# Side-chain swaps in a nanobody against a putative pre-16S rRNA nuclease

A lone proline, set on a strand beside an otherwise largely helical surface, marks the binding site on the target, a putative pre-16S rRNA nuclease from Bacteria candidate phyla. The binder is a 116-residue nanobody (VHH). All structures and binding effects described here are computed, not measured.

Target sequence: MRILSIDWGEKRIGLALSEGSFAEPYGVVSSFEELHQVVKKEGVDQVLLGLPEGKHEKQVRELSKRIKKELKIPVRLRSEVLTTQQALEKAIESGKSKKARRTLDALSAATLLQEYLDERERVRRPPRTT

Starting nanobody sequence: QLQLVESGGGLVQAGGSMRLSCAASGSISDYVMGWHRQAPGKQRELVAAILNKVGYADDSVKGRFTISRDNTKNTVYLQMNSLKVEDTAVYYCARWSGRYGENDYWGQGTQVTVSS

A model of the two together, with the target as the first chain:
């Protein structure tokens, strides 16, 4: 099962992929059409879509509907972890180069996916209660 | 005031390997840590970045360089394999600004020289 995680932004869309237990940063796209091409090229089975609190939530929910309808791929929405996401947002906003910002966008998507994969593994193998 | 101290640089033959370390005087948890390099006459460029356990390397070094971290030692590593002469640079460790409005912190750098 190939999972694509998406960290949506108005200008840049960060992407990461996993086929197993490890998330790999994939890259950055800037439009739905580019996203569609990645989905086809990589044979994506499921989308994990980051759901921010606040100003972009409506736009992200609209993207989820569009993916389901036009790409016919199931979408799981995942609330972003505030501490991790805030640290990453500050790093992105701090006047980094274009290359650095693209790297951080892909890293953000991969962090989201990795946290999901790790949580899924904990459910399969619950922590000891001693 | 956070301090970052790089180590592990030096002279290596092309095709060789080297591991850089960056020891932090305080916590690096939940911060983006990065390695940058600056070759003579060039601008400083990002080489790799890590947040928690997820690392990413720039395309120019992808497959050859791996960033990692050890939170128990507050240390970030850069494993450099298949080194090329063009990898010759001063390598800098950085902790980028975080949720609490801190400034970026940079180390003083460590020289890596790759001879043919």
């Amino acid at each position: 099962m190939r999972i694509l995680s998406i960290d949506w932004g108005e200008k840049r869309i960060g992407l990461a992929l996993s086929e197993g237990s490890f998330a790999e940063p994939y890259g950055v796209v800037s439009s739905f059409e580019e996203l569609h091409q990645v989905v086809k090229k990589e044979g994506v089975d499921q989308v994990l879509l980051g759901l921010p609190e606040g100003k972009h939530e409506k736009q992200v929910r609209e993207l989820s509907k569009r993916i389901k309808k036009e790409l016919k791929i199931p979408v799981r929405l995942r609330s972003e972890v505030l501490t991790t996401q805030q640290a990453l947002e500050k790093a992105i906003e701090s006047g980094k180069s274009k290359k650095a910002r693209r790297t951080l966008d892909a890293l953000s998507a991969a962090t989201l996916l990795q946290e999901y994969l790790d949580e899924r593994e904990r459910v399969r193998r619950p922590p000891r209660t001693t | 005031q956070l301090q970052l101290v790089e180590s592990g640089g030096g002279l290596v033959q092309a095709g060789g390997s080297m591991r850089l370390s960056c020891a932090a005087s305080g916590s690096i948890s939940d911060y983006v840590m990065g390695w940058h390099r600056q070759a003579p006459g060039k601008q400083r460029e990002l080489v790799a970045a890590i947040l928690n356990k997820v690392g990413y390397a720039d395309d120019s070094v992808k497959g050859r360089f791996t960033i990692s971290r050890d939170n128990t030692k507050n240390t970030v590593y850069l494993q450099m394999n298949s080194l090329k002469v063009e990898d010759t640079a001063v390598y800098y460790c950085a902790r980028w600004s975080g949720r609490y409005g801190e400034n970026d912190y940079w180390g003083q750098g460590t020289q890596v020289t790759v001879s043919s």

Numbering is sequential along each chain and follows no antibody scheme. In the starting model, the binder's CDR2 loop lies against target P25 and helical residues including L88, L107 and Q114, while W96 of CDR3 meets target A91, K96 and L104. Each design makes one swap in the template, meaning the best design so far.

## 1. Y to A at position 56

In CDR2, Y56 rests against target P25, T103 and A106. With alanine in its place, the binder is predicted to bind far better, and this design becomes the template.

A56 keeps the contact with target P25 and now meets L107. Elsewhere, binder D59 gains a salt bridge to target R102, and binder K62 a hydrogen bond to the backbone of target Y26. The bulky ring may have held the surfaces apart, whereas a methyl group lets neighboring residues come within reach.

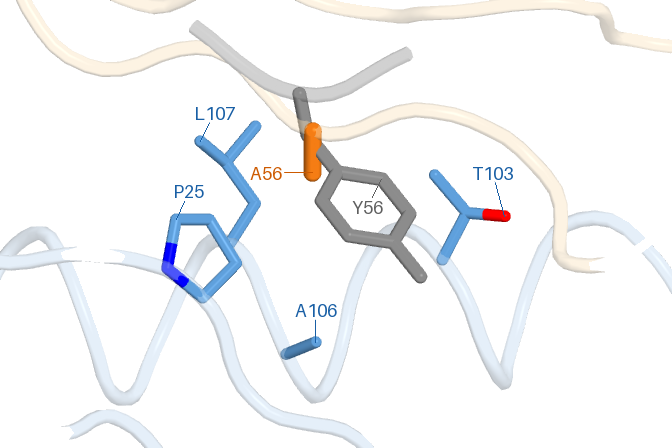
Y to A at position 56, with the old side chain gray, the new one orange, and target P25, T103, A106 and L107 blue. Throughout, dashed lines are the polar contacts of just the one model drawn; the text follows the consensus of the predictions, so the two can differ.

## 2. V to M at position 32

V32 of CDR1 sits against target A87 and L88. The modelled consequence of methionine for complex formation is a loss, so the template keeps valine.

M32 touches only target L88. Binder W96 also loses target K96 and L104, and the salt bridge from binder D104 to target K96 disappears. The longer side chain probably disturbs the seating of nearby CDR3.

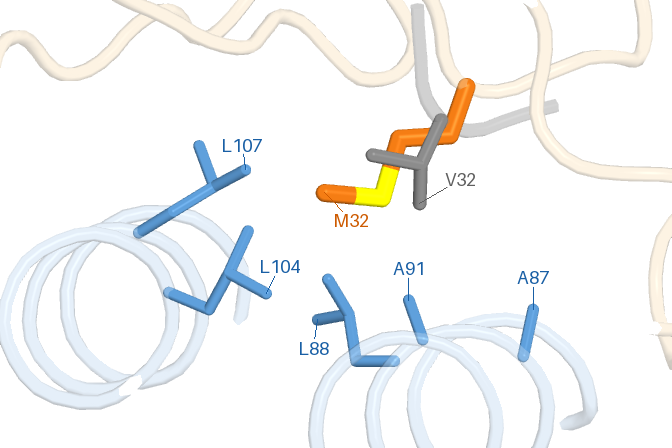
V to M at position 32, with target A87, L88, A91, L104 and L107.

## 3. S to P at position 97

S97 in CDR3 only grazes target A87. The swap to proline is predicted to enhance affinity and is carried forward.

P97 itself merely brushes target K90, but its neighbor W96 gains a hydrogen bond to target S94. Proline restricts backbone rotation, so the benefit may come from holding the loop in a shape that presents the tryptophan well.

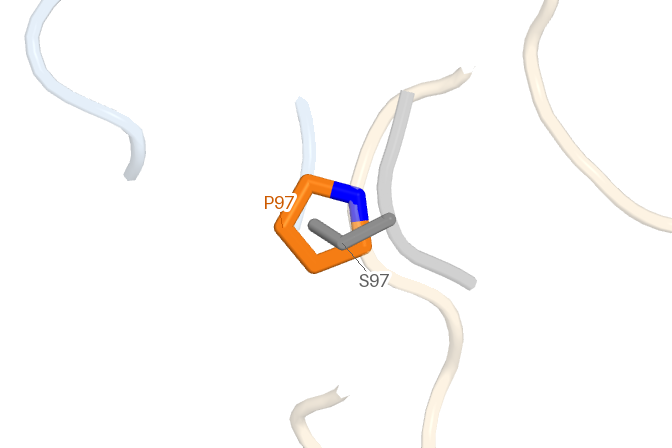
S to P at position 97, with no target residue near enough to be drawn.

## 4. K to Q at position 53

K53 of CDR2 lies along target Q114 and forms a salt bridge with target D118. In the prediction, glutamine leaves complex formation largely unaffected, and the template retains lysine.

Q53 makes no lasting contact with the target. The ion pair therefore seems to add little, perhaps because water competes well for both charges.

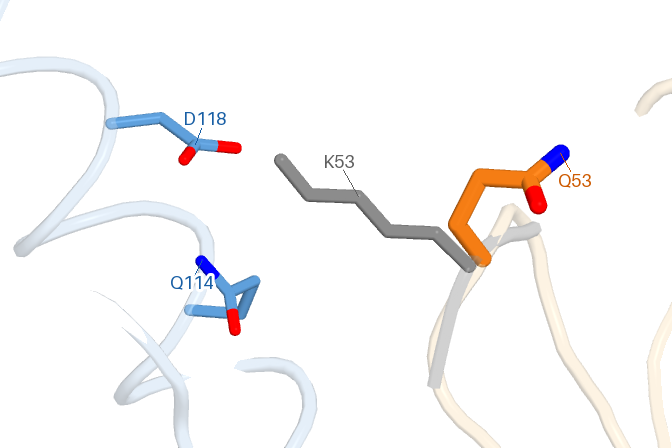
K to Q at position 53, with target Q114 and D118.

## 5. R to S at position 99

R99 in CDR3 hydrogen-bonds to target T83 and leans on both T83 and Q86. With serine in place, the binder is expected to bind about as well as before, and the template is unchanged.

S99 only skims target T83, Q86 and K90. Giving up most of the side chain costs little, which suggests that the arginine contacts are dispensable.

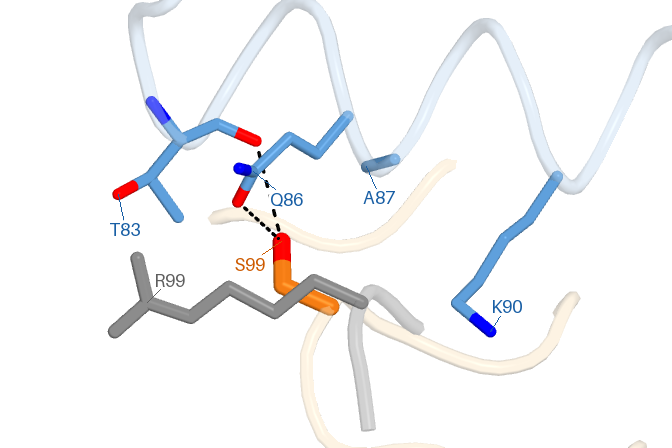
R to S at position 99, with target T83, Q86, A87 and K90.

## 6. D to F at position 30

D30 of CDR1 makes only glancing contact with target A87. The computed consequence of phenylalanine for complex formation is a large loss, so aspartate stays.

F30 has the same faint contact, and the contacts do not explain the result. One possibility is that the loop needs a small or charged residue here to keep its shape.

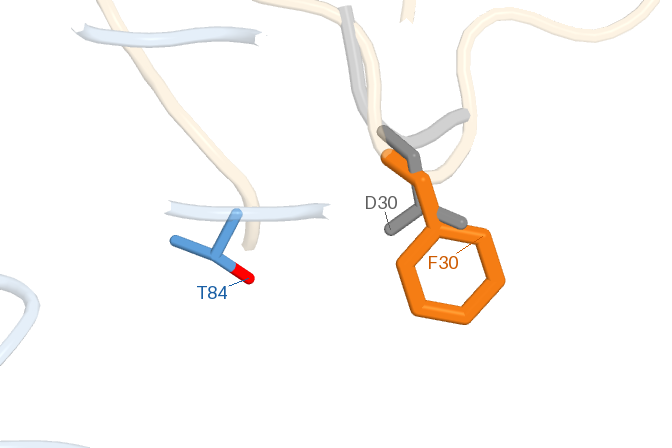
D to F at position 30, with target T84.

## 7. P to I at position 97

The template's P97, in CDR3, is just within reach of target K90. Isoleucine here is predicted to reduce affinity, and proline is kept.

I97 finds no consistent partner, and binder V32 loses its contact with target A87. Proline thus outperforms both a small polar residue and a branched hydrophobic one, consistent with a role in shaping the backbone.

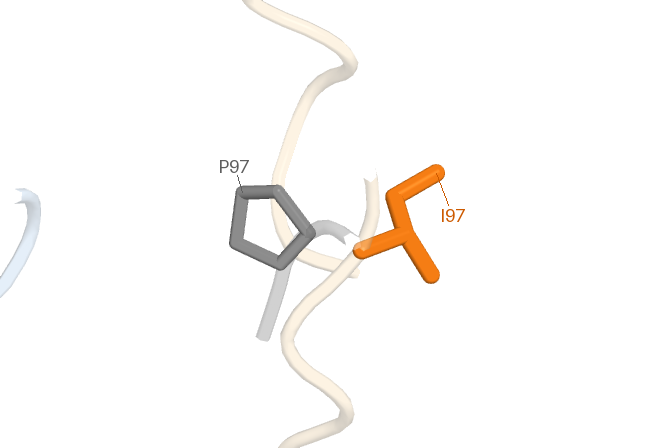
P to I at position 97, with no target residue close enough to appear.

## 8. R to Y at position 99

R99 extends from CDR3 to target T83 and Q86, with a hydrogen bond to the former. Tyrosine likely leaves modelled complex formation about the same, so arginine remains.

Y99 rests on target Q86 alone. As with serine, the hydrogen bond appears expendable, and the aromatic ring brings no evident advantage.

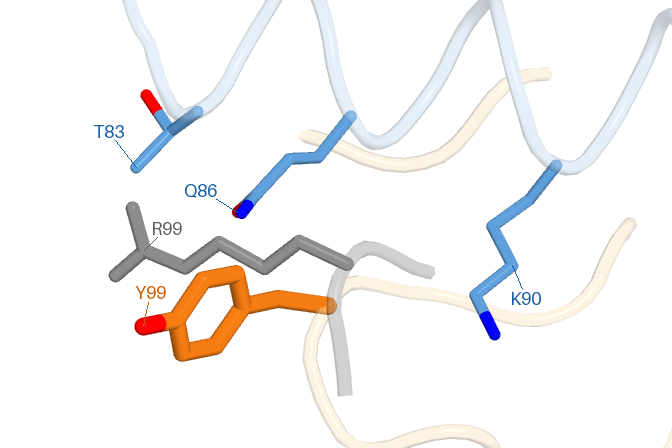
R to Y at position 99, with target T83, Q86 and K90.

## 9. R to L at position 99

Here the same arginine, in contact with target T83 and Q86, gives way to an aliphatic side chain. With leucine in place, the binder is predicted to bind much as the template does, and the swap is not adopted.

L99 lies against target T83, Q86 and K90 without a hydrogen bond. Charged, small polar, aromatic and aliphatic residues all fare alike, suggesting that this polar stretch of helix discriminates little among them.

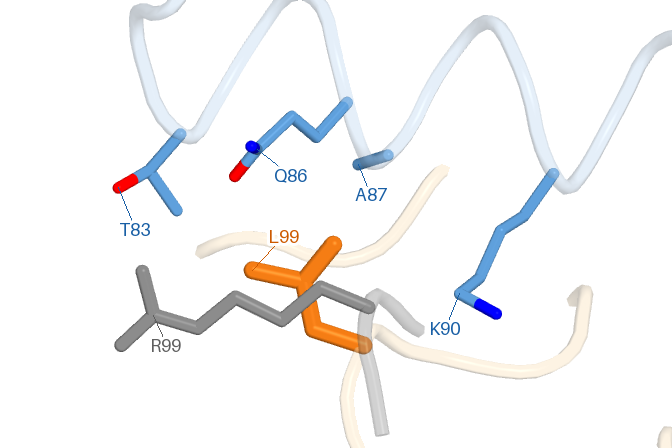
R to L at position 99, with target T83, Q86, A87 and K90.

## 10. D to L at position 30

D30 sits at the margin of the interface, where it brushes target A87. For complex formation, the predicted consequence of leucine is a loss, and the template stands.

L30 touches target A87 just as lightly. Binder K62 gains a hydrogen bond to the backbone of target P25, so the contacts give no reason for the decline. As with phenylalanine, trading a carboxylate for a hydrophobic group with little to bury against may be the cost.

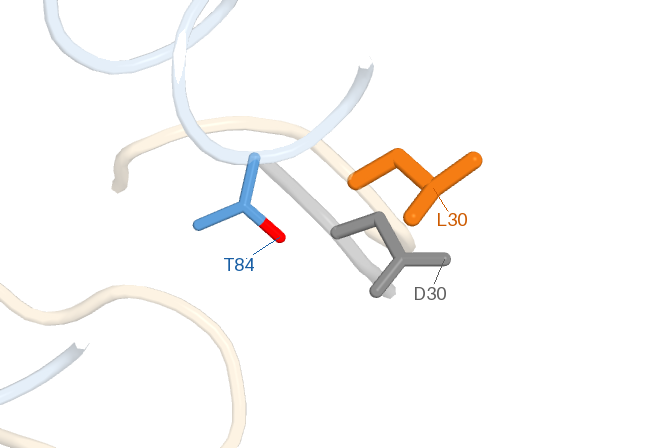
D to L at position 30, with target T84.

## 11. G to L at position 55

G55 in CDR2 makes faint contact with target P25 and L107. Leucine is predicted to disfavor complex formation strongly, and glycine is retained.

The variant cannot be placed reliably on the target, so no new contacts can be assigned. Binder residues 54 and 56 both press against the target, and there is probably no room for a large side chain between them. The loop may also need backbone angles that favor glycine.

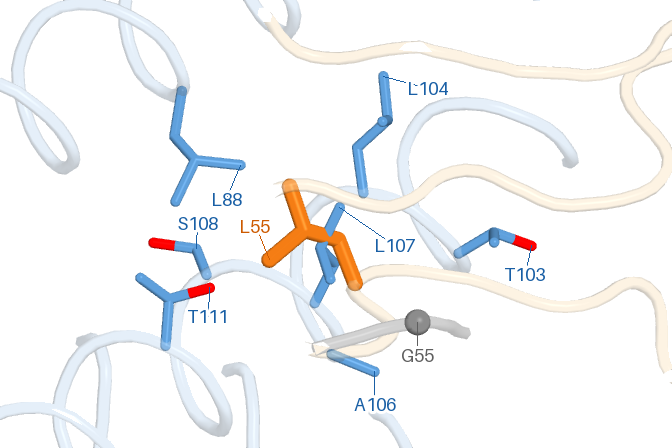
G to L at position 55, laid onto the template's pose, with target residues including L88, L104, L107 and T111.

## 12. G to L at position 98

G98 in CDR3 makes faint contact with target K90. The swap to leucine is computed to enhance affinity, and this design becomes the template.

L98 settles against target Q86 and A87. It plausibly covers helix surface that glycine leaves open, with the alanine methyl group and the glutamine's aliphatic stem as nonpolar partners.

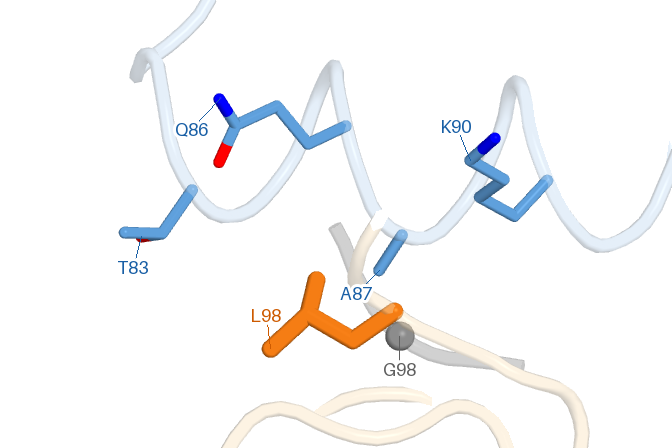
G to L at position 98, with target T83, Q86, A87 and K90.

## 13. D to W at position 30

In the template that now carries L98, D30 still only grazes target A87. With tryptophan in place, the binder is expected to bind far worse, so aspartate is kept.

W30 skims target T83 and A87 without nestling against either, and the contacts again leave the loss unexplained. Both aromatic residues cost more than leucine, which suggests that hydrophobic bulk is poorly accommodated at this point in CDR1.

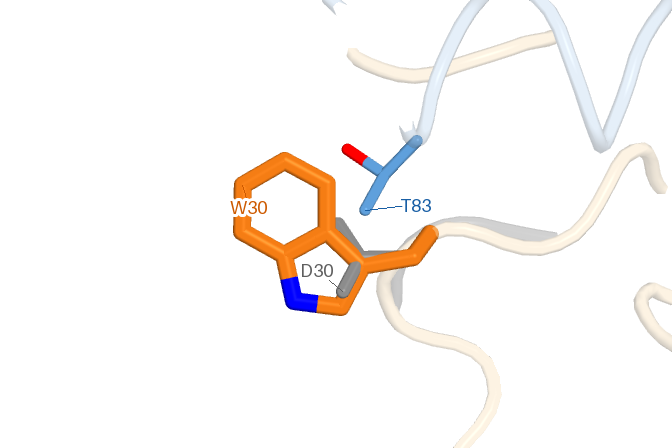
D to W at position 30, with target T83.

## 14. A to W at position 49

A49 of CDR2 lightly touches target L104 and L107. The modelled consequence of tryptophan for complex formation is a large loss, and alanine stays.

No dependable binding arrangement emerges for this variant. Although leucines are good partners for an indole ring in principle, the space over this helix is probably too shallow to admit one.

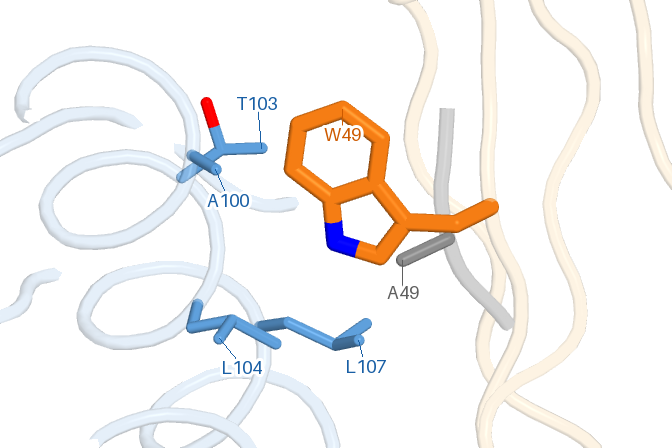
A to W at position 49, with target A100, T103, L104 and L107.

## 15. D to W at position 58

D58 in CDR2 forms a salt bridge with target K99. Tryptophan strongly disfavors complex formation in the prediction, and the template keeps aspartate.

W58 leans on target T103 instead, and the salt bridge from the binder's framework residue E45 to target K99 is lost as well. The new packing apparently cannot make up for depriving that lysine of its acidic partners.

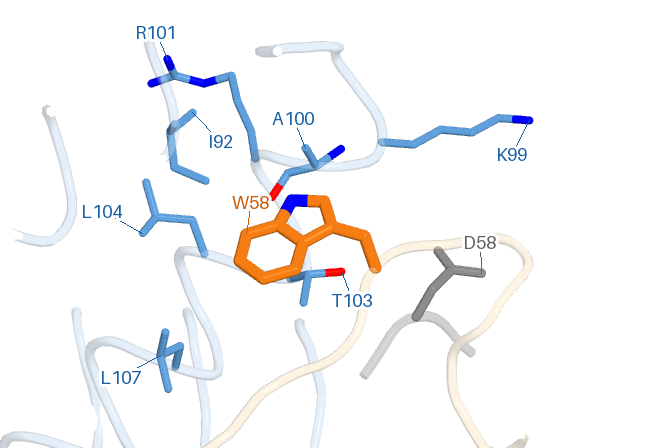
D to W at position 58, with target residues including K99, A100, T103 and L104.

## The best design and what the target favors

The best design of the series is design 12, which combines Y to A at position 56, S to P at position 97 and G to L at position 98. It is predicted to bind far better than the starting nanobody, and its interface is modelled with confidence.

Final nanobody sequence: QLQLVESGGGLVQAGGSMRLSCAASGSISDYVMGWHRQAPGKQRELVAAILNKVGAADDSVKGRFTISRDNTKNTVYLQMNSLKVEDTAVYYCARWPLRYGENDYWGQGTQVTVSS

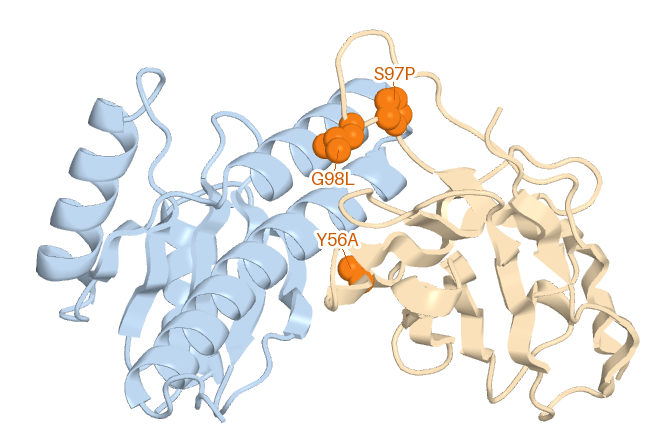
The whole final complex, with the target pale blue, the binder pale orange, and the side chains that differ from the start as orange spheres.

The predictions favor a binder whose CDR2 lies close against target P25 and the helix bearing L104 and L107. That calls for small residues at binder positions 49, 55 and 56. Around them, binder L46, L51 and V54 supply nonpolar packing, although no swap tests them. At binder position 32, against target A87 and A91 in the final model, compact valine is preferred to methionine.

In CDR3, the models favor proline at position 97 and leucine at position 98, the latter covering target Q86 and A87. Beside them, binder W96 meets target A91 and L104 and hydrogen-bonds to S94. Among the polar contacts, the pairing of binder D58 and E45 with target K99 appears worth preserving, whereas binder K53 and R99 tolerate the replacements tried.

The swaps to avoid, by these predictions, are bulky side chains at binder positions 49, 55, 56 and 58, and hydrophobic replacements for D30. A light contact does not by itself signal room to grow: glycine to leucine improves predicted binding at position 98 and severely weakens it at position 55.